A tryptophan on a loop of the target, flanked by tyrosines, offers a broad aromatic surface to the two helices of a 71-residue minibinder. The target is a ribonuclease-like protein, or possibly one domain of it, from the turtle Emydura macquarii macquarii.

Target sequence: MAARGPRPAVLLLLSACLALASGDLWNPLHDLFRKNHLDNPKTVATNNNAYCNKMMWERLLYWTYSNTFIHDSIENINKVCTTDGKAAGPSQQESNSPFKITVCTFNPWSLSYTGASSSAKIVISCLHEVAVLYVKSVAP

Starting binder: QMASKEEKMKMMRKMMKEGQKEYKKVMEYFEEKVEKGEVSEEDIEIMEQYMEQFEEKMEELFEEFMKALKQ

Backbone model:
Amino acid sequence: MAARGPRPAVLLLLSACLALASGDLWNPLHDLFRKNHLDNPKTVATNNNAYCNKMMWERLLYWTYSNTFIHDSIENINKVCTTDGKAAGPSQQESNSPFKITVCTFNPWSLSYTGASSSAKIVISCLHEVAVLYVKSVAP
Amino acid sequence: QMASKEEKMKMMRKMMKEGQKEYKKVMEYFEEKVEKGEVSEEDIEIMEQYMEQFEEKMEELFEEFMKALKQ
């Protein structure tokens, strides 16, 4: 009796309760959204082409023809799902304000990426009030 | 002419294989939710959107490589 540690079932239950109390933070699609689209502050590179060739490789995105990186906090991006966006389709929200972005596009002739930065409104899909898919950019 | 036809074909296969790894991971997540009975209408909507986006990305990748392979 005196040397009793917590039972394994109690530890498992506490872990499950803490995960649920964290309110959902474990979401593989949100994690994927962050990996694919979040880069804040923007990673330093010589130019946008160098940026894209670095980032598409480092993030394991070199399988896509085009990808957009967003240079803002995940908190500001997730607000598009609640207070700072408007409905743009099923589970989709368009931001009220523009975001700084970099679009990376693959060139199959050179097998490398080119990049272009701009300021644009974003359309994202939301699940449980967090960003899960990048849909497109829209001119401000 | 920056990359040879063989280099382009090799890269296309590598890129498509890498995309399929992501697809497999995402589908395993949704299968797990189905097994647990945790699938909502929102989850189905997002799954359908993801699948559509993946198909479009793979098709676009293939089409752009085919354009480059034609000279």

Every structure and binding verdict here comes from computation rather than experiment.

That tryptophan is target W63, which both helices touch at the start. The binder's two ends meet the target's F106, P108, W109 and L111, while its second helix runs across strands bearing Q92, S125 and L133. Each design edits the parent sequence, meaning the best binder so far, and is compared with it.

## Design 1

Predicted affinity after K to M at position 14, E to R at 42 and M to F at 58 turns out lower. The new side chains keep their respective target partners, Y62, L127 and W63, so the contacts do not explain the decline. The edits are dropped.

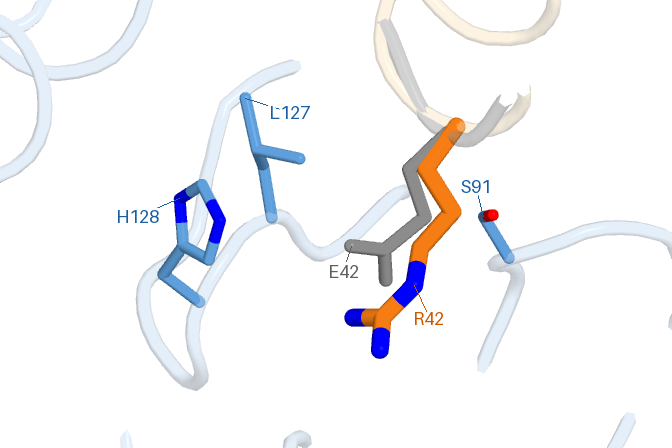
E to R at position 42 near target S91, L127 and H128, with the old side chain gray, the new one orange and the target blue. In every panel, a dashed line is a polar contact in that particular model; a bond that most other predictions lack is treated as absent in the text.

## Design 2

With D to Y at position 43, Q to V at 49 and A to Y at 68, the binder is expected to underperform the parent sequence badly. Both tyrosines find target surface, at L127 and H128 and at P108 and W109. Valine touches target L133 but cannot replace the glutamine's hydrogen bonds to Q92, S125 and the P90 backbone. That loss is a plausible cause, though it is not tested alone.

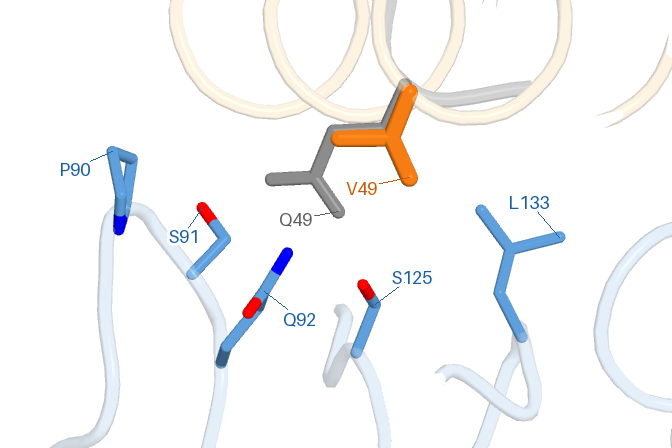
Q to V at position 49, with target P90, S91, Q92, S125 and L133.

## Design 3

For K to A at position 8, E to D at 60 and E to A at 64, the computed call on binding is neutral. Position 8 lets go of target W109, while the shorter residues at 60 and 64 still reach Y65. These long, charged side chains seem dispensable, but the parent sequence stays.

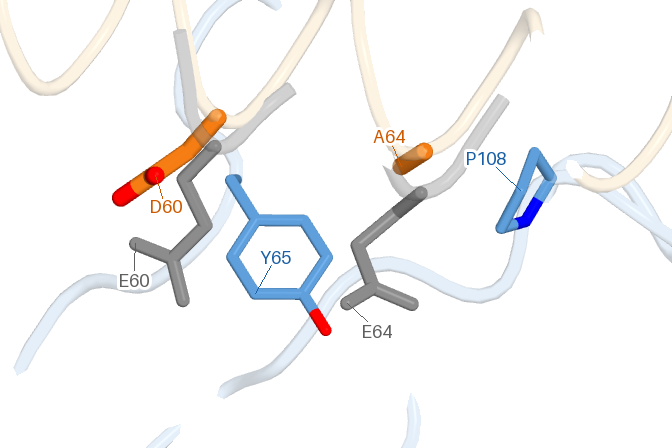
E to A at position 64 and E to D at 60, beside target Y65 and P108.

## Design 4

Introducing M to A at position 11, E to D at 42 and F to A at 65 is predicted to lower binding sharply. Binder M11 rests on target L111, and binder F65 on F106, P108 and L111; neither alanine holds a contact. The aspartate only grazes target L127. Stripping nonpolar cover from the L111 patch probably accounts for much of the damage.

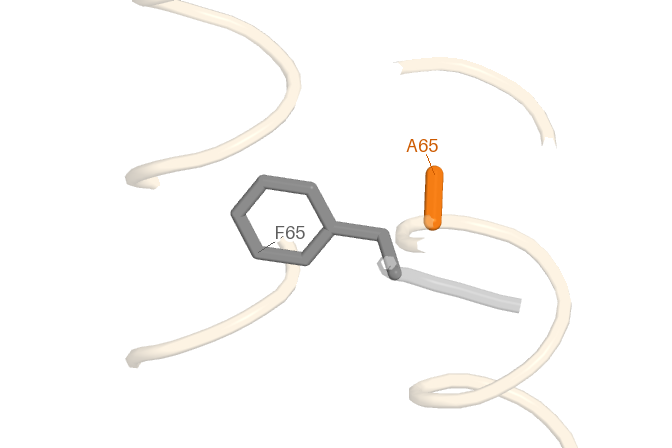
F to A at position 65, with the old binder overlaid on the new pose and no target residue near enough to draw.

## Design 5

Note on D to E at position 43: predicted binding stays put. The longer side chain settles against target L127, which aspartate only brushes. The added contact is apparently too marginal to matter, and the edit is not kept.

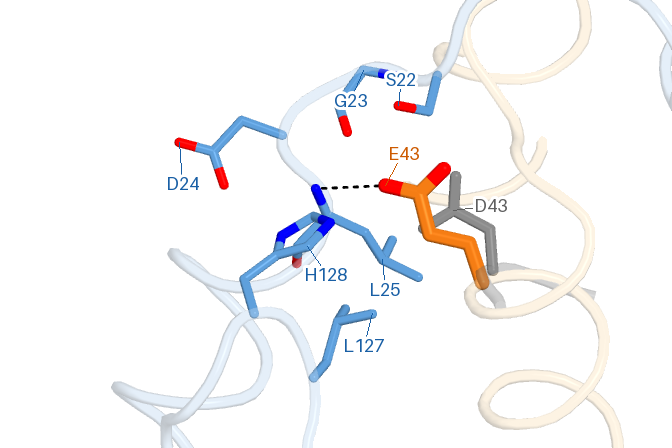
D to E at position 43, with target S22 to L25, L127 and H128.

## Design 6

Modelled affinity following M to I at position 11, Q to E at 49 and Q to E at 53 turns out far lower. No reliable bound structure emerges, so only the old contacts can guide us. Binder Q49 hydrogen-bonds to the target's P90 backbone, and Q53 to its Y134 backbone. Glutamate lacks glutamine's hydrogen-bond donor, which may matter here, although the branched isoleucine could also fit poorly against target L111.

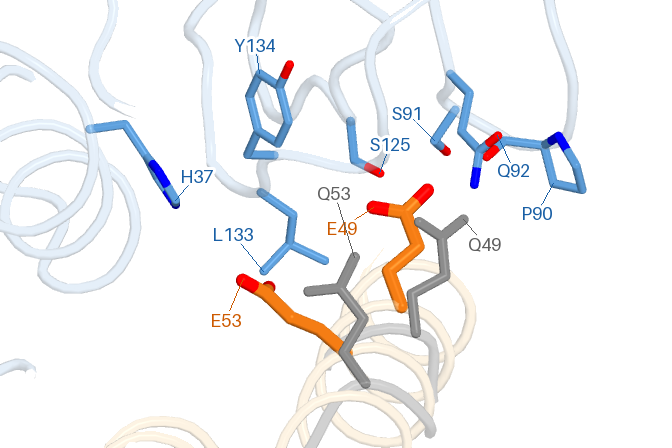
Q to E at positions 49 and 53, overlaid on the earlier pose near target P90, Q92, S125 and Y134.

## Design 7

As long as Q to N at position 71 is the only edit, the binder is expected to track the parent sequence closely. This terminal residue goes from skimming target W109 to resting against it. Chain ends are often mobile, which may explain why the contact earns nothing.

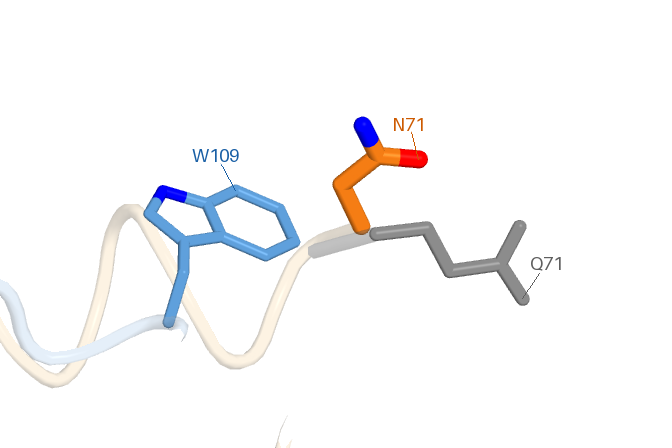
Q to N at position 71, beside target W109.

## Design 8

M to Q at position 2, E to R at 7 and A to K at 68 together receive an unfavorable prediction. The lysine keeps alanine's target partners, P108 and W109, but the binder's N-terminus comes loose. Positions 2 and 8 leave target W109, and binder A3 loses both its backbone hydrogen bond to that residue and its contact with L111. This release may explain the decline.

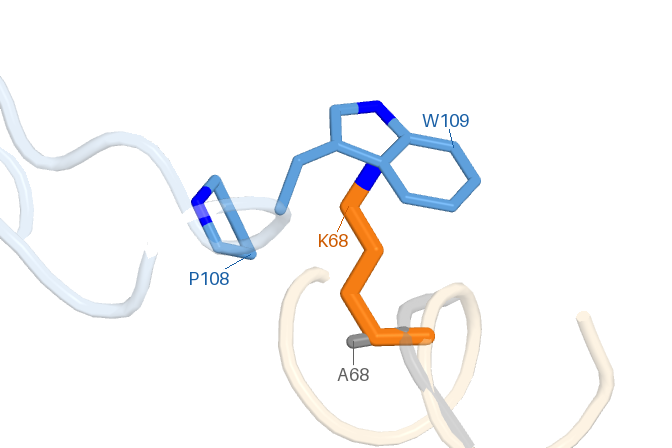
A to K at position 68, with target P108 and W109.

## Design 9

Introducing E to T at position 22, E to K at 60 and F to A at 65 is expected to weaken binding greatly. The model cannot place this binder with confidence. In the parent sequence, E22 touches target L32 and W63, and E60 touches target Y65. Suspicion falls on the loss of binder F65, shared with design 4, though other edits accompany it both times.

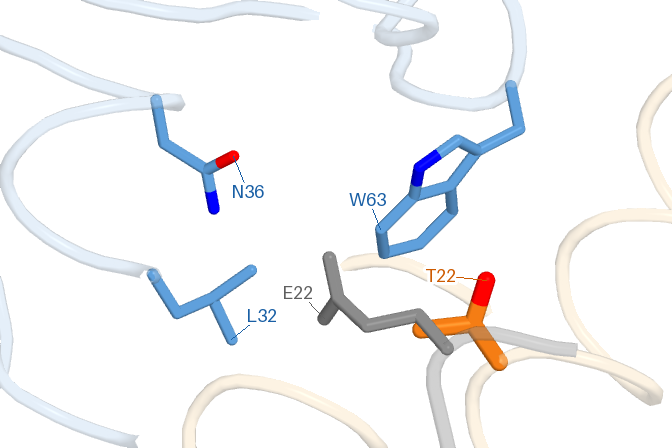
E to T at position 22, overlaid on the earlier pose near target L32, N36 and W63.

## Design 10

Note on Y to H at position 29: computed binding holds steady. Histidine preserves this first-helix contact with target P28 and also reaches W26. Either ring seems adequate against the proline, and the parent sequence remains.

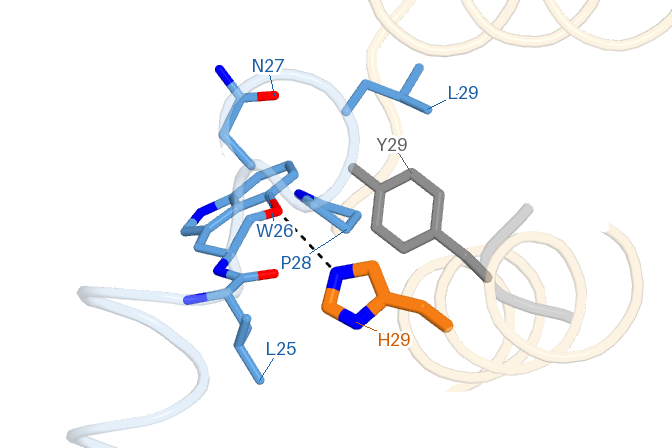
Y to H at position 29, with target L25 to L29, including W26 and P28.

## Design 11

Predicted affinity following E to F at position 60 comes out lower. Glutamate touches only target Y65, whereas phenylalanine also reaches W63, T64 and F106. However, the binder shifts, losing the A3 backbone bond and K8 contact with target W109, and the M15 contact with target F106. The ring appears to win local contacts at the expense of the overall fit.

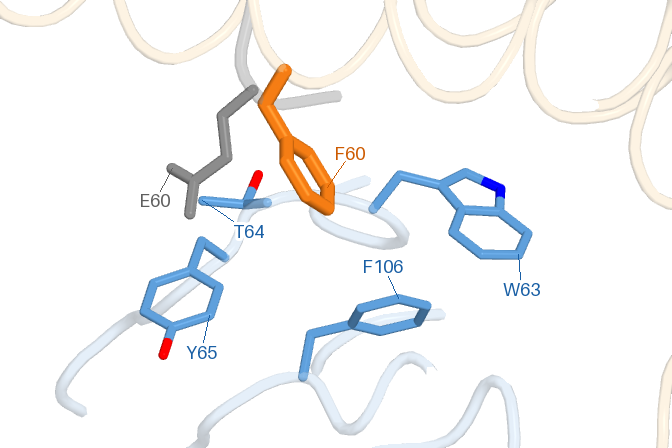
E to F at position 60, with target W63, T64, Y65 and F106.

## Design 12

With M to I at position 15, the binder is expected to fall far behind the parent sequence. From the first helix, methionine spans target Y62, W63 and F106. Isoleucine misses F106, and although binder L61 now touches it, that does not compensate. Both side chains are hydrophobic, so this isolated edit points to shape: the site seems to need methionine's flexible reach.

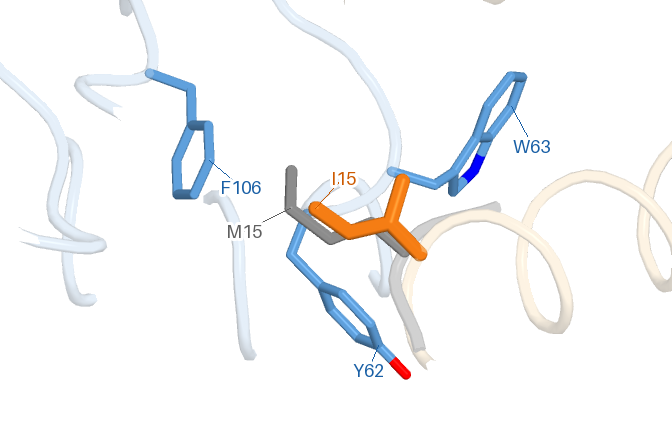
M to I at position 15, with target Y62, W63 and F106.

## Design 13

For Q to M at position 71, the predicted effect on binding is neutral. Methionine lies against target W109, as asparagine does in design 7. Neither a polar nor a nonpolar replacement helps at this tip, so the glutamine stays.

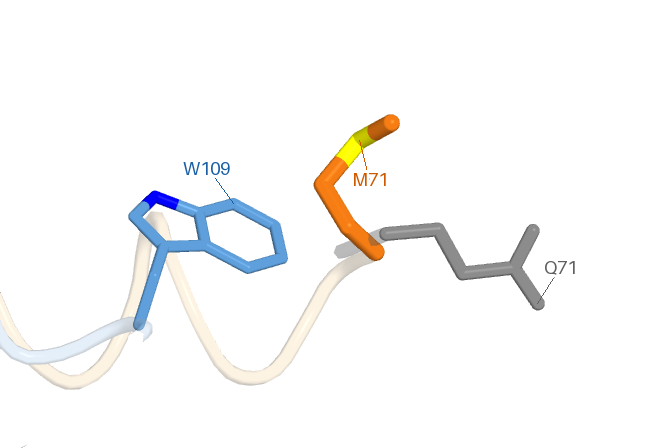
Q to M at position 71, beside target W109.

## Design 14

Introducing K to Y at position 33 is predicted to raise binding. The lysine, late in the first helix, has no lasting target contact, whereas tyrosine lies against W26 and P28. The binder shifts, gaining a salt bridge from its E22 to target K35 and a hydrogen bond from its Y29 to target D31, while giving up some contacts elsewhere. The ring probably helps by extending the interface over nonpolar surface. This design becomes the parent sequence.

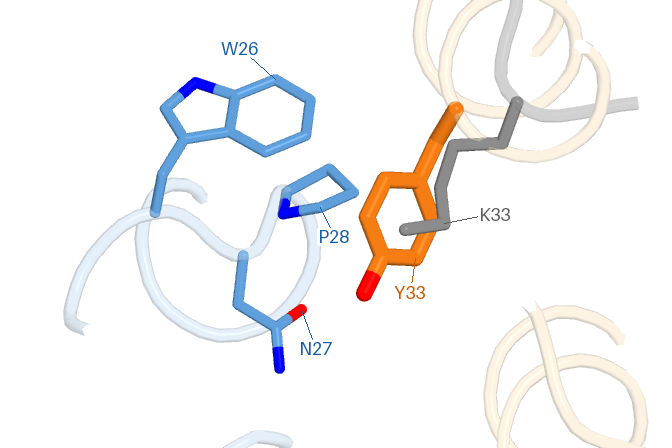
K to Y at position 33, with target W26, N27 and P28.

## Design 15

Note on Y to F at position 50, K to A at 57 and E to W at 60: predicted binding goes down. Phenylalanine keeps the nonpolar contacts but loses the hydrogen bond that tyrosine makes to target N36 in this parent. Alanine trades target T64 for W63, and tryptophan adds F106. The binder shifts and its K8 leaves target W109, echoing design 11, so bulk at position 60 is again a suspect.

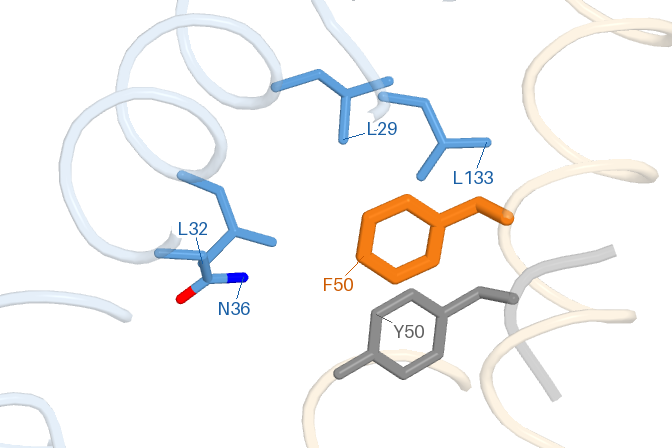
Y to F at position 50, with target L29, L32, N36 and L133.

## Design 16

Modelled affinity after G to W at position 19, Q to W at 53 and F to A at 54 turns out lower. Both tryptophans reach target W63, but position 53 forfeits its hydrogen bond to the Y134 backbone, and position 54 loses W63. Added aromatic bulk apparently cannot make up for those losses.

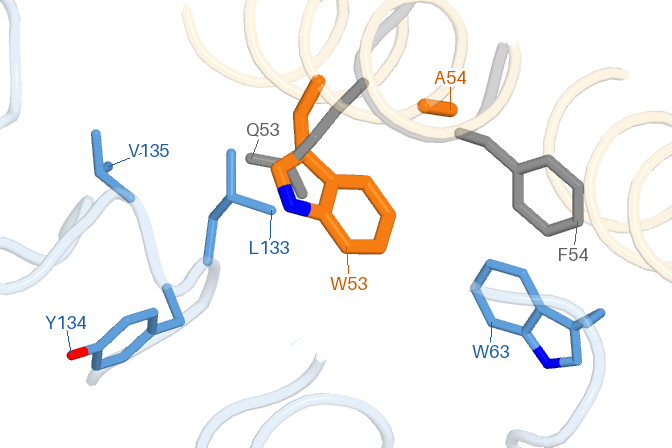
Q to W at position 53 and F to A at 54, with target W63, L133, Y134 and V135.

## Design 17

Carrying K to Q at position 57, the binder is expected to match the parent sequence. Glutamine stays against target T64 and adds hydrogen bonds to the Y65 and S66 backbone. Meanwhile, the links to target K35 and D31 disappear, so gains and losses may cancel. The parent sequence stays.

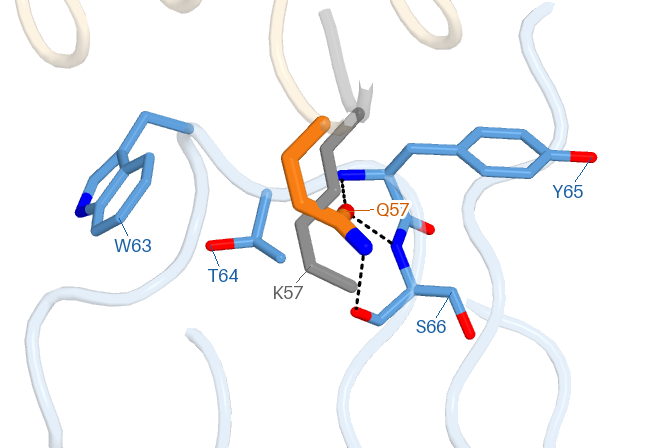
K to Q at position 57, with target W63, T64, Y65 and S66.

## Design 18

For E to R at position 18, F to H at 54 and K to Q at 57, the computed call on binding is favorable. Arginine keeps a hydrogen bond to target Y62 and extends over L60 and W63; its long chain and flat, positive tip suit aromatic surroundings. Histidine keeps a ring against W63, and glutamine repeats its backbone bonds. Since that glutamine alone is neutral, the gain probably involves position 18, position 54 or the combination. All three edits enter the parent sequence.

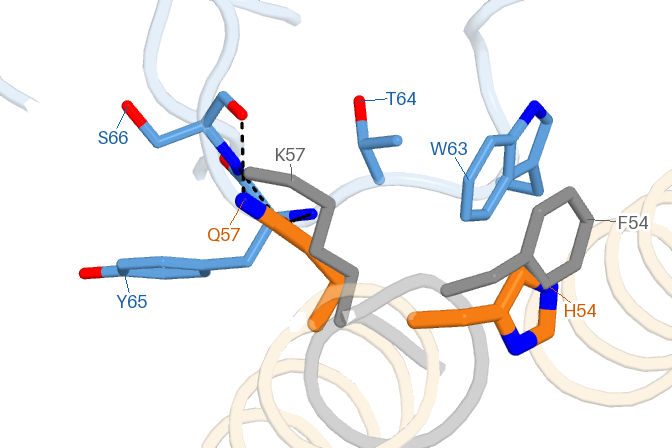
K to Q at position 57 and F to H at 54, with target W63, T64, Y65 and S66.

## Design 19

Introducing K to Y at position 14, Q to R at 49 and Y to K at 50 is predicted to cut binding steeply. The new tyrosine keeps target Y62, and the lysine swaps L133 for backbone bonds to Y134 and V135. Arginine loses all of glutamine's hydrogen bonds, and the binder shifts, freeing its M2 and A3 from target W109. Every replacement of binder Q49 accompanies a large predicted loss, although none is tested alone.

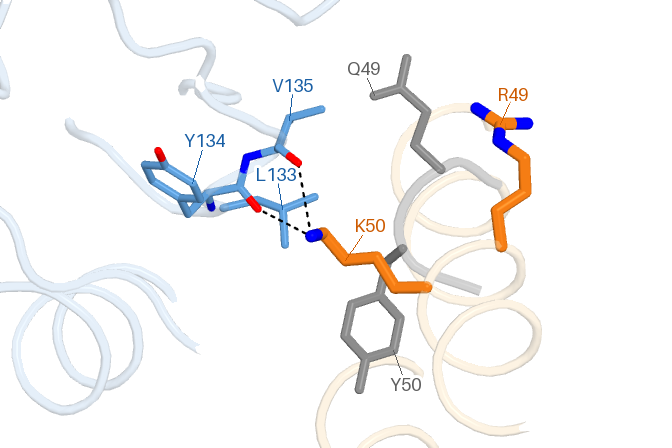
Y to K at position 50 and Q to R at 49, with target L133, Y134 and V135.

## What the target asks of a binder

Design 18 is the best overall, with predicted binding far above the start and a confidently modelled interface. It carries E to R at position 18, K to Y at 33, F to H at 54 and K to Q at 57.

Final binder: QMASKEEKMKMMRKMMKRGQKEYKKVMEYFEEYVEKGEVSEEDIEIMEQYMEQHEEQMEELFEEFMKALKQ

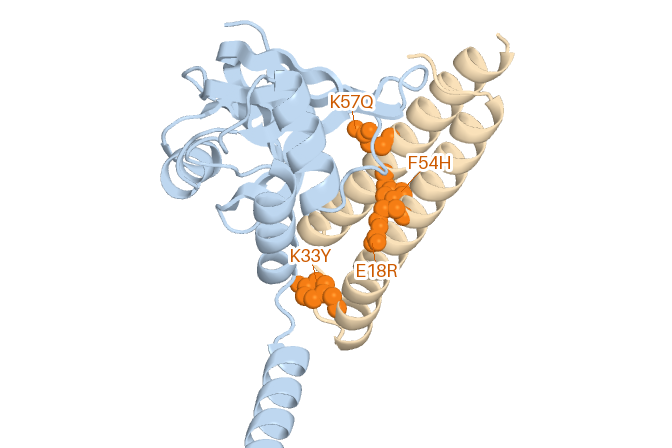
The final complex, with the target pale blue, the binder pale orange and the changed side chains as orange spheres.

The predictions favor nonpolar cover over target Y62, F106, P108 and L111. Binder M15 has the clearest support, with F65 and M11 implicated by grouped edits. They also favor glutamines at binder positions 49 and 53, hydrogen-bonding to target Q92, S125 and the nearby backbone. Tyrosine at position 33 extends the interface, finally lying against target G23, D24 and L25. Around the target's W63 loop, the favored set is arginine at 18, histidine at 54 and glutamine at 57.

Binder positions 29, 43 and 71 tolerate the replacements tried. The predictions argue against isoleucine at 15, large rings at 60, alanine at 65, replacing either hydrogen-bonding glutamine at 49 or 53, and loosening the binder's N-terminus from target W109.